# Minibinder design against an AraC effector-binding domain-containing protein from Bacillales

Target sequence: MNFRFVSRESFKIVGIKKTSPIHKIGVFVPGIDQTTHEDMQTYFEQVTMEKVNEILYIAVDHTDNLVDYYFGFETTAECPKSLVELIISKQKWAVFNLSSTSPQTLYNTWYYLFSEWFPTNGYELVANAQFFRVLKVDASYELWVPVARSKL

Starting binder sequence: MRRSRRERLREAYREAVRLLEENKEVLEELEKKAEESGDPLEALLEFISFMAYIAQVIREILG

A model of the two together, with the target as the first chain:
Amino acid sequence: MNFRFVSRESFKIVGIKKTSPIHKIGVFVPGIDQTTHEDMQTYFEQVTMEKVNEILYIAVDHTDNLVDYYFGFETTAECPKSLVELIISKQKWAVFNLSSTSPQTLYNTWYYLFSEWFPTNGYELVANAQFFRVLKVDASYELWVPVARSKL
Amino acid sequence: MRRSRRERLREAYREAVRLLEENKEVLEELEKKAEESGDPLEALLEFISFMAYIAQVIREILG
């Protein structure tokens, strides 16, 4: 599977936030308001008066069995009152190109990550890591995984 | 008698793979749901939630 490394300085996301409990293995959580990428893009453009080229889907892992989900876009502008902001810290990312967001493609990608990529590349998932996914308007998708070189 | 970090990493990644394999039937349910609704976002969010759960399991194994 093709991937690249990207090191980014800190940056800001503005968008909407949903907090849910992390559920037991094998249980997916339908507790996040459903909306399409295009509906969110339109909404964000209306509220911020900015051009929005892509929506980011971000999970932030809590230590207390909660997950914060952010759906938003990158901007340096002041966050409007109707939205929330998230600062993504300086981080090294492994970036994987996805052919689709189908359940099969997502499953195969995560399976590859844990069965082959992490064991063989000398990197590990960053503790308390933010999962980062880019949904591009041109139907090109990327999974951004926060990584650090293994300390052995 | 503590396992080395290298051994704990291997254990964590095996457990992550086991969790994915154990829950493969959920993939079939998500495919059906996405097909019926025509909205892929819910399936995507459910996989993101599962990925957050796996990350938590990895952290617990690593200490």
């Amino acid at each position: 599977m093709n991937f690249r490394f990207v090191s980014r300085e800190s940056f800001k996301i503005v968008g909407i936030k949903k907090t849910s409990p992390i559920h037991k293995i094998g249980v997916f959580v339908p507790g996040i308001d459903q909306t399409t990428h295009e509906d969110m893009q339109t909404y964000f453009e209306q509220v911020t008066m900015e051009k929005v080229n892509e929506i980011l889907y971000i999970a932030v892992d809590h230590t207390d069995n909660l997950v914060d989900y952010y759906f938003g876009f990158e901007t340096t502008a002041e966050c409007p009152k109707s939205l929330v902001e998230l600062i993504i810290s300086k981080q090294k990312w492994a970036v994987f190109n996805l052919s689709s967001t189908s359940p099969q493609t997502l499953y195969n990608t995560w399976y590859y990550l844990f069965s082959e990529w992490f064991p063989t590349n000398g990197y590990e998932l960053v503790a308390n890591a933010q999962f980062f996914r880019v949904l591009k308007v041109d139907a090109s998708y990327e999974l951004w995984v926060p990584v650090a070189r293994s300390k052995l | 008698m503590r396992r080395s970090r290298r051994e704990r990493l291997r254990e964590a990644y095996r457990e992550a793979v086991r969790l994915l394999e154990e829950n493969k039937e959920v993939l079939e349910e998500l495919e059906k749901k996405a097909e019926e609704s025509g909205d892929p976002l819910e399936a995507l969010l459910e996989f993101i939630s599962f990925m957050a759960y796996i990350a938590q399991v990895i952290r617990e194994i690593l200490g």

All structures and outcomes here were predicted by a model rather than measured, so real binding may differ.

## Along the binder's two helices

Round 1 tried R5K/A52S, which left predicted binding about the same, so the starting design remained the reference, the best design so far. The binder's Lys5 kept the arginine's salt bridge to target Glu124 and added contact with target Leu152. Ser52 sat against target Val67 as the alanine had.

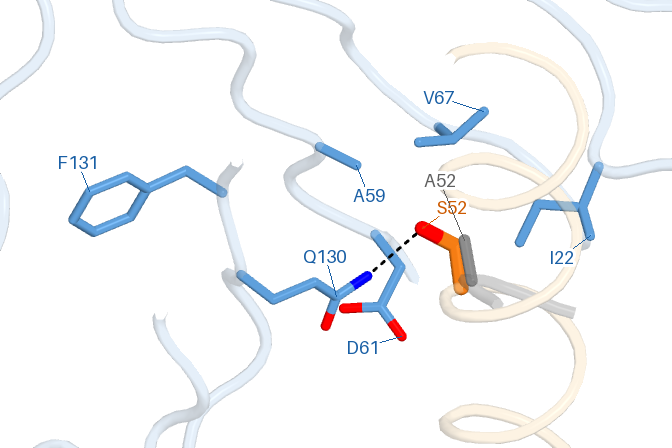
A52S near target Ala59, Asp61 and Val67, with the old side chain gray, the new one orange and target residues blue. Each close-up shows one of several predicted models, with close polar atoms joined by dashes; only those that persist from model to model count as bonds in the text.

In round 2, E42K/I58V was predicted to bind more tightly and became the reference. Lys42 reached target Phe28, whereas the glutamate had no stable partner, and the smaller Val58 still met target Phe114. Binder Ile54 and Gln56 also gained contacts with target Trp110 and Ile22, respectively. Either replacement could have been responsible.

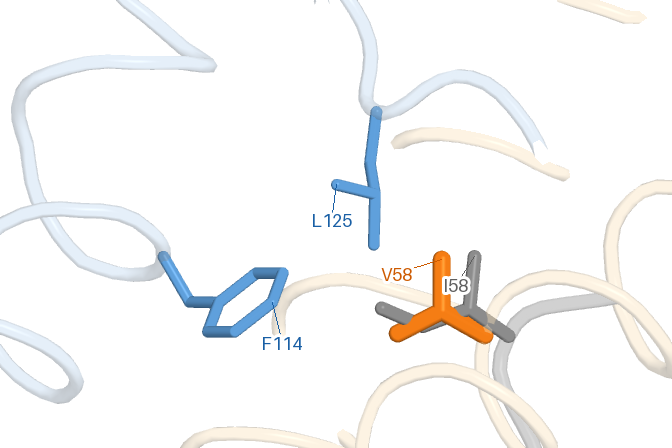
I58V beside target Phe114 and Leu125.

E21D/F47R, in round 3, was predicted to impair binding and was dropped. The shorter Asp21 lost the hydrogen bond to target Tyr111. Phe47 had rested on target Leu106, Tyr107 and Trp110, but arginine kept only the leucine contact. A charge probably suited this hydrophobic patch poorly, though the missing hydrogen bond may also have mattered.

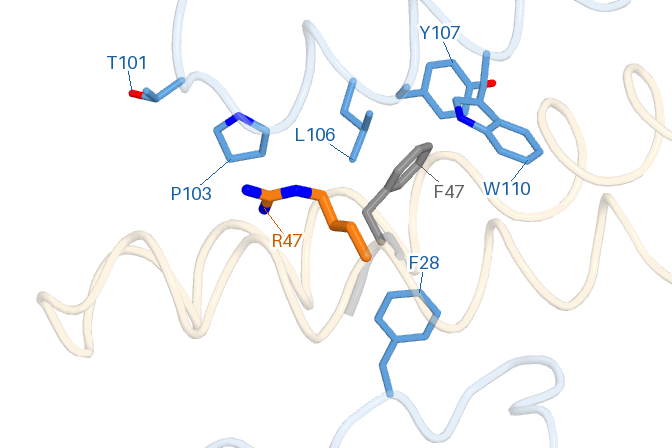
F47R among target Leu106, Tyr107 and Trp110.

Round 4 introduced L9R/E46V, with little change in predicted binding, and the reference stood. Where Leu9 had simply touched target Glu124, arginine added a salt bridge to it and a hydrogen bond to the backbone of target Lys151. Val46 kept the glutamate's contact with target Phe28. The new polar bonds may have gained little in competition with water.

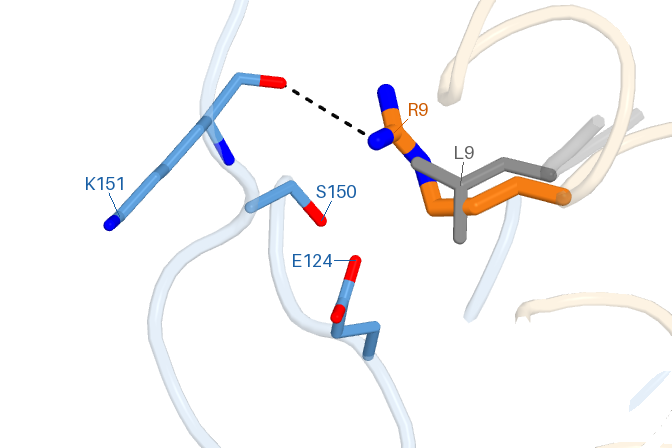
L9R with target Glu124, Ser150 and Lys151.

With L20V/D39S in round 5, the design was predicted to bind more weakly and was set aside. Val20 met target Tyr107, Trp110 and Tyr111 just as leucine had, and binder position 39 had no lasting contact before or after. These contacts did not explain the decline, although the shorter valine may have fitted the rings less snugly.

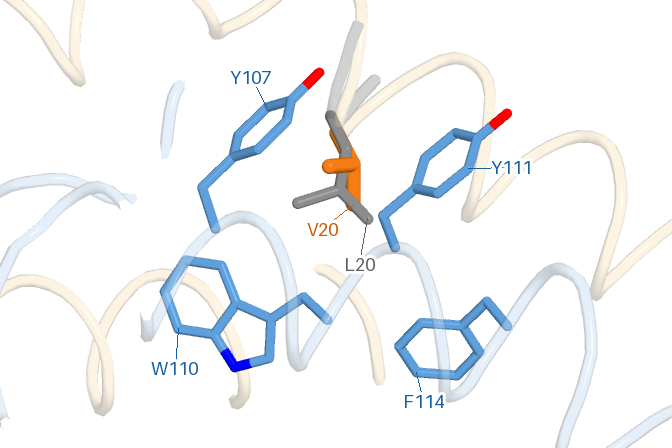
L20V facing target Tyr107, Trp110 and Tyr111.

## The Trp110 and Phe114 patch and the interface edges

Round 6 brought K33R/A55F, which was predicted to improve binding and was carried forward. Ala55 had only grazed target Leu125 and Gln130. Phenylalanine lay against target Trp110, Phe114, Asn128 and Gln130, with a backbone hydrogen bond to that asparagine. Arg33 brushed target Phe28, where lysine had made no stable contact. Filling the space beside the aromatic patch seemed the likelier cause, but the replacements were not tested apart.

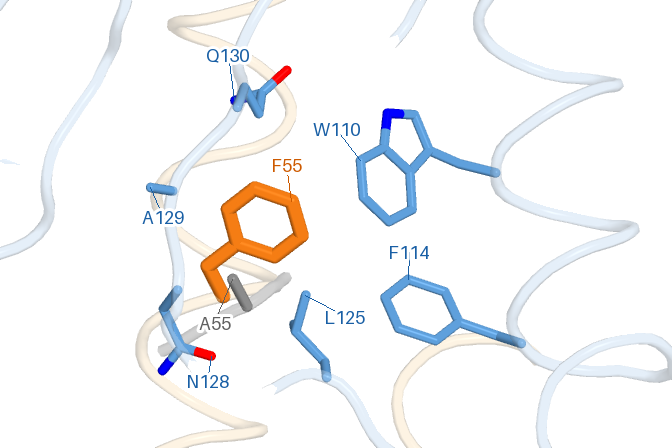
A55F among target Trp110, Phe114, Asn128 and Gln130.

Predicted binding held level with L41M/R59K in round 7, and neither replacement was kept. Met41 stayed on target Tyr57 while trading the leucine's other partners, target Thr36 and Met40, for His37, Thr101 and Tyr141. Lys59 preserved the salt bridge to target Asp61, suggesting that either positive side chain could serve.

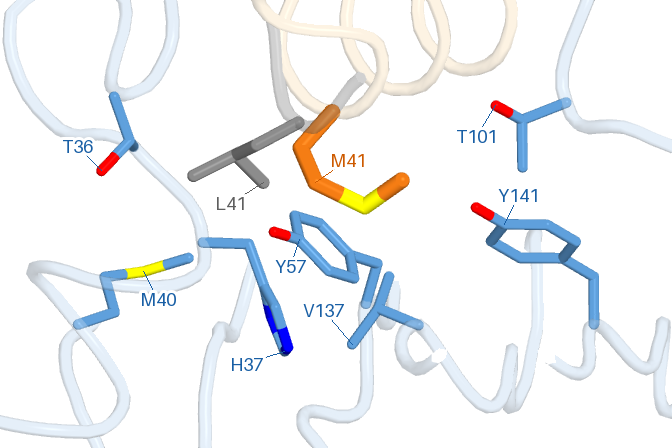
L41M near target His37, Met40, Tyr57 and Tyr141.

The round 8 pair, E31L/Y53K, was predicted to bind worse and was discarded. Leu31 kept target Pro103 and added Leu106, but could not form the glutamate's hydrogen bond to the backbone of target Gln104. Tyr53 had covered target Ile22, Lys24 and Ile25, whereas lysine met only the last. The lost bond, or a positive charge near target Lys24, may have been costly.

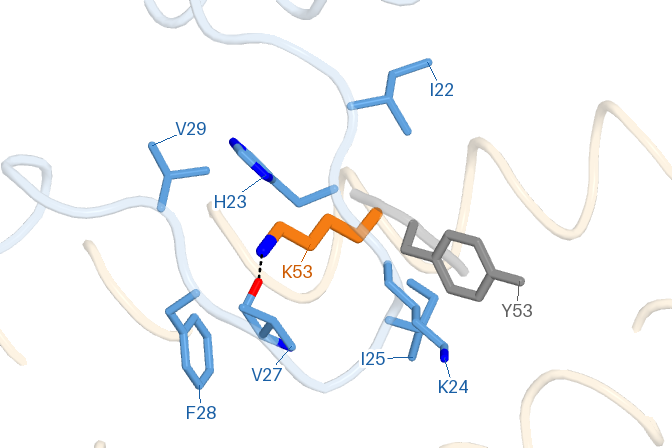
Y53K beside target Ile22, Lys24 and Ile25.

In round 9, R5G/D39K was predicted to bind more weakly, leaving the reference in place. Gly5 gave up the salt bridge to target Glu124, and Lys39 lost the aspartate's faint contact with target Thr35 and Thr36. Glycine also tends to destabilize helices, which may have added to the loss.

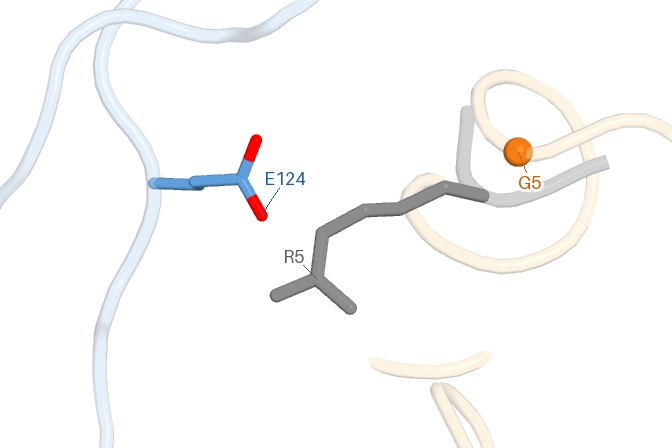
R5G with target Glu124.

## The target loop around Ile25

Round 10 tested L19F/F50K, which was predicted to bind far worse and was rejected. Phe19 lost the leucine's slight touch on target Ile25. Phe50 had leaned on that same isoleucine, while lysine instead hydrogen-bonded to the backbone of target Lys24. A polar bond was probably a poor exchange for hydrophobic cover of this loop.

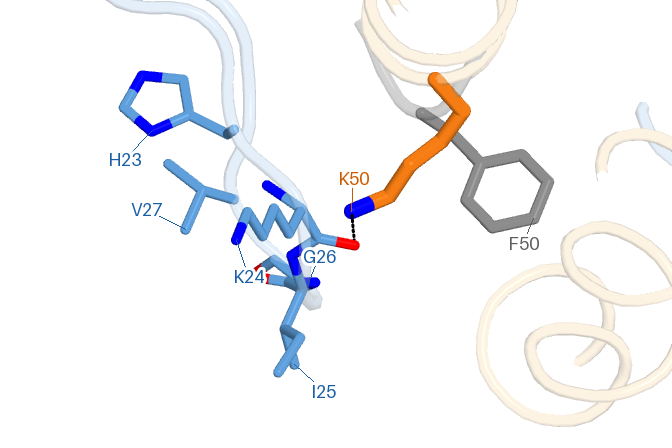
F50K near target Lys24, Ile25 and Gly26.

N23L/F50M followed in round 11 and was predicted to bind better, making it the reference. Met50 kept target Ile25 and extended to Gly26 and Phe28, perhaps because its flexible, nonpolar chain could follow the loop. Leu23 touched target Ile25 less than asparagine had, but leucine favors helices more and may have steadied the binder.

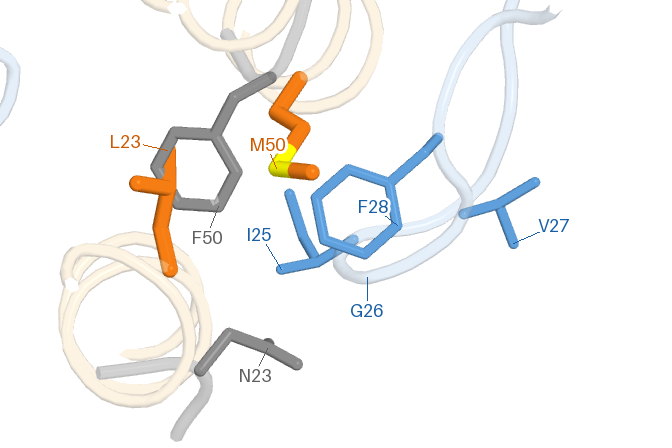
N23L/F50M along target Ile25, Gly26, Val27 and Phe28.

Round 12 restored two starting residues through K42E/M50F, with no appreciable effect on predicted binding, and the reference was retained. Neither Lys42 nor Glu42 held a steady target contact here. Phe50 spanned target Lys24 through Phe28, including all of the methionine's partners. Both hydrophobic residues therefore seemed acceptable, hinting that N23L had contributed in round 11.

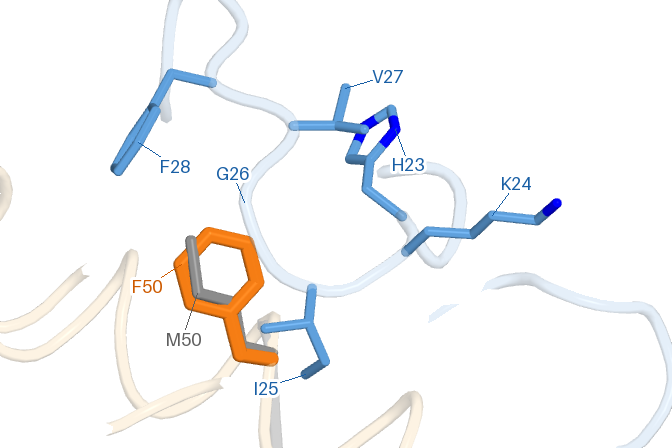
M50F alongside target Lys24 through Phe28.

For S49Y/Y53D, in round 13, binding was predicted to stay much the same, and the pair was not adopted. Tyr49 exchanged the serine's hydrogen bond to target Tyr69 for packing against that residue and target Ile32. Asp53 gave up the tyrosine's wider coverage of the loop, but stayed on target Ile25 and bonded to its backbone. Gains and losses may have balanced.

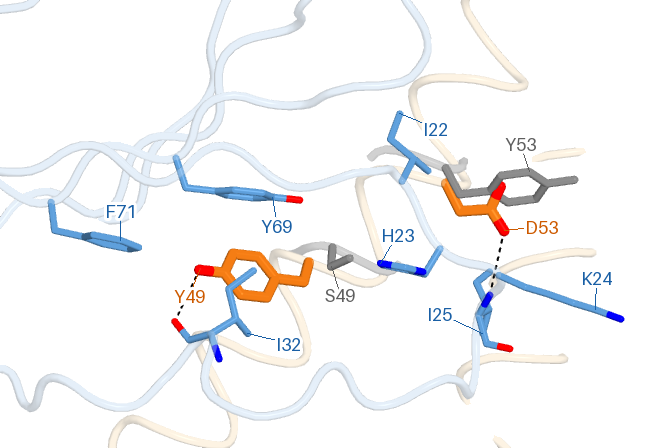
S49Y/Y53D with target Ile22, Ile25, Ile32 and Tyr69.

## The target helix carrying Tyr107 and Tyr111

In round 14, L20A/L44V was predicted to impair binding severely and was dropped. Ala20 retained target Tyr111 but lost Tyr107 and Trp110, and binder Phe47 also parted from target Tyr107. Val44 kept target Phe132 while exchanging Tyr57 for Thr101. Shrinking both leucines probably left gaps in the hydrophobic interface.

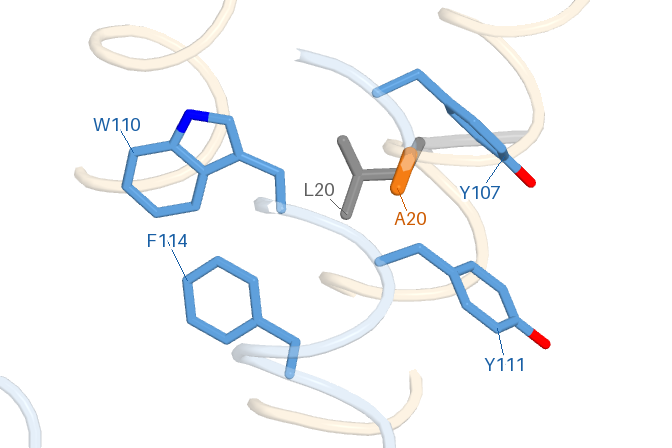
L20A opposite target Tyr107, Trp110 and Tyr111.

Round 15 combined L20I/L23P, which was predicted to bind far more weakly and was not kept. Ile20 preserved the leucine's aromatic partners, and Pro23 made fuller contact with target Ile25. However, binder Glu22 lost target Ile25, and binder Glu29 and Arg33 lost target Phe28. Proline lacks the backbone hydrogen that a helix needs and may have distorted this stretch.

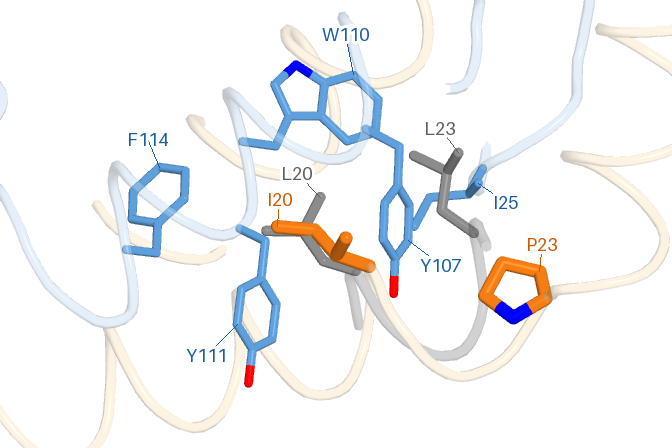
L20I/L23P near target Ile25, Tyr107, Trp110 and Tyr111.

L20I/R33Q, in round 16, was predicted to bind worse, so the reference stayed. Ile20 met target Tyr107, Trp110 and Tyr111 and added Phe114, while Gln33 only skimmed target Phe28, on which arginine had rested. Isoleucine branches close to the backbone and may have fitted less well despite its extra contact. The milder decline than in round 15 suggested that proline had done harm of its own.

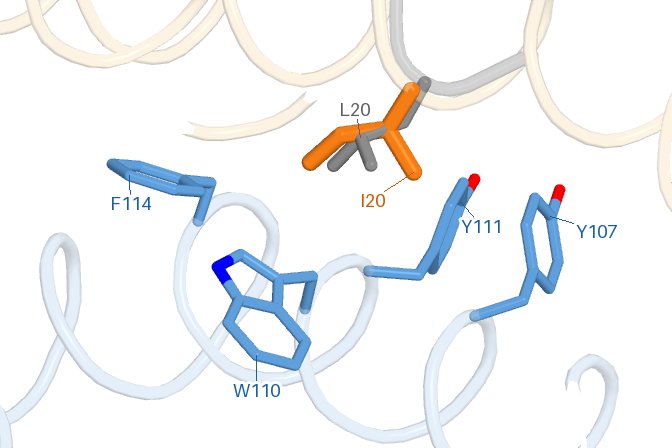
L20I among target Tyr107, Trp110, Tyr111 and Phe114.

## The interface as a whole

The best design came from round 11. It carried N23L/K33R/E42K/F50M/A55F/I58V and was predicted to bind far more tightly than the start, with a confidently modelled interface.

Final binder sequence: MRRSRRERLREAYREAVRLLEELKEVLEELEKRAEESGDPLKALLEFISMMAYIFQVVREILG

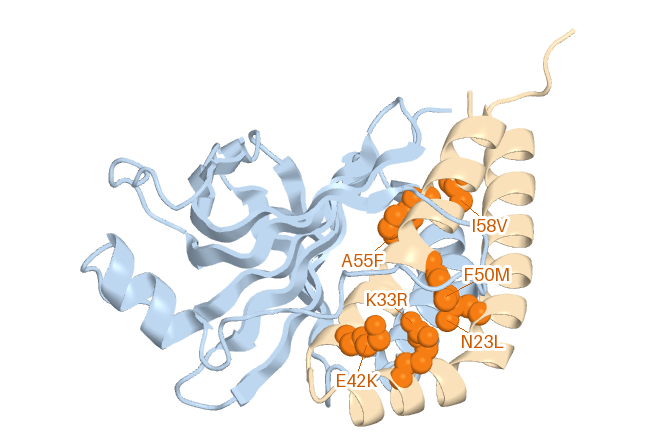
The final complex, with the target pale blue, the binder pale orange and side chains that differ from the start as orange spheres.

The predictions favored a broad hydrophobic face against target Tyr107, Trp110, Tyr111 and Phe114, supplied by binder Tyr13, Val17, Leu20, Phe47, Met51 and Phe55. They also favored methionine or phenylalanine at binder position 50, against target Ile25, and leucine at 44, against target Tyr57 and Phe132. Arginine or lysine at binder positions 5 and 59 suited target Glu124 and Asp61, respectively. Binder positions 9, 41, 46 and 49 appeared more tolerant.

Because replacements came in pairs, these preferences remained inferences. The most consistent was for leucine at binder position 20, since every design with alanine, valine or isoleucine there was predicted to bind worse. The predictions also argued against positive charges at binder positions 47, 50 and 53, glycine at 5 and proline at 23.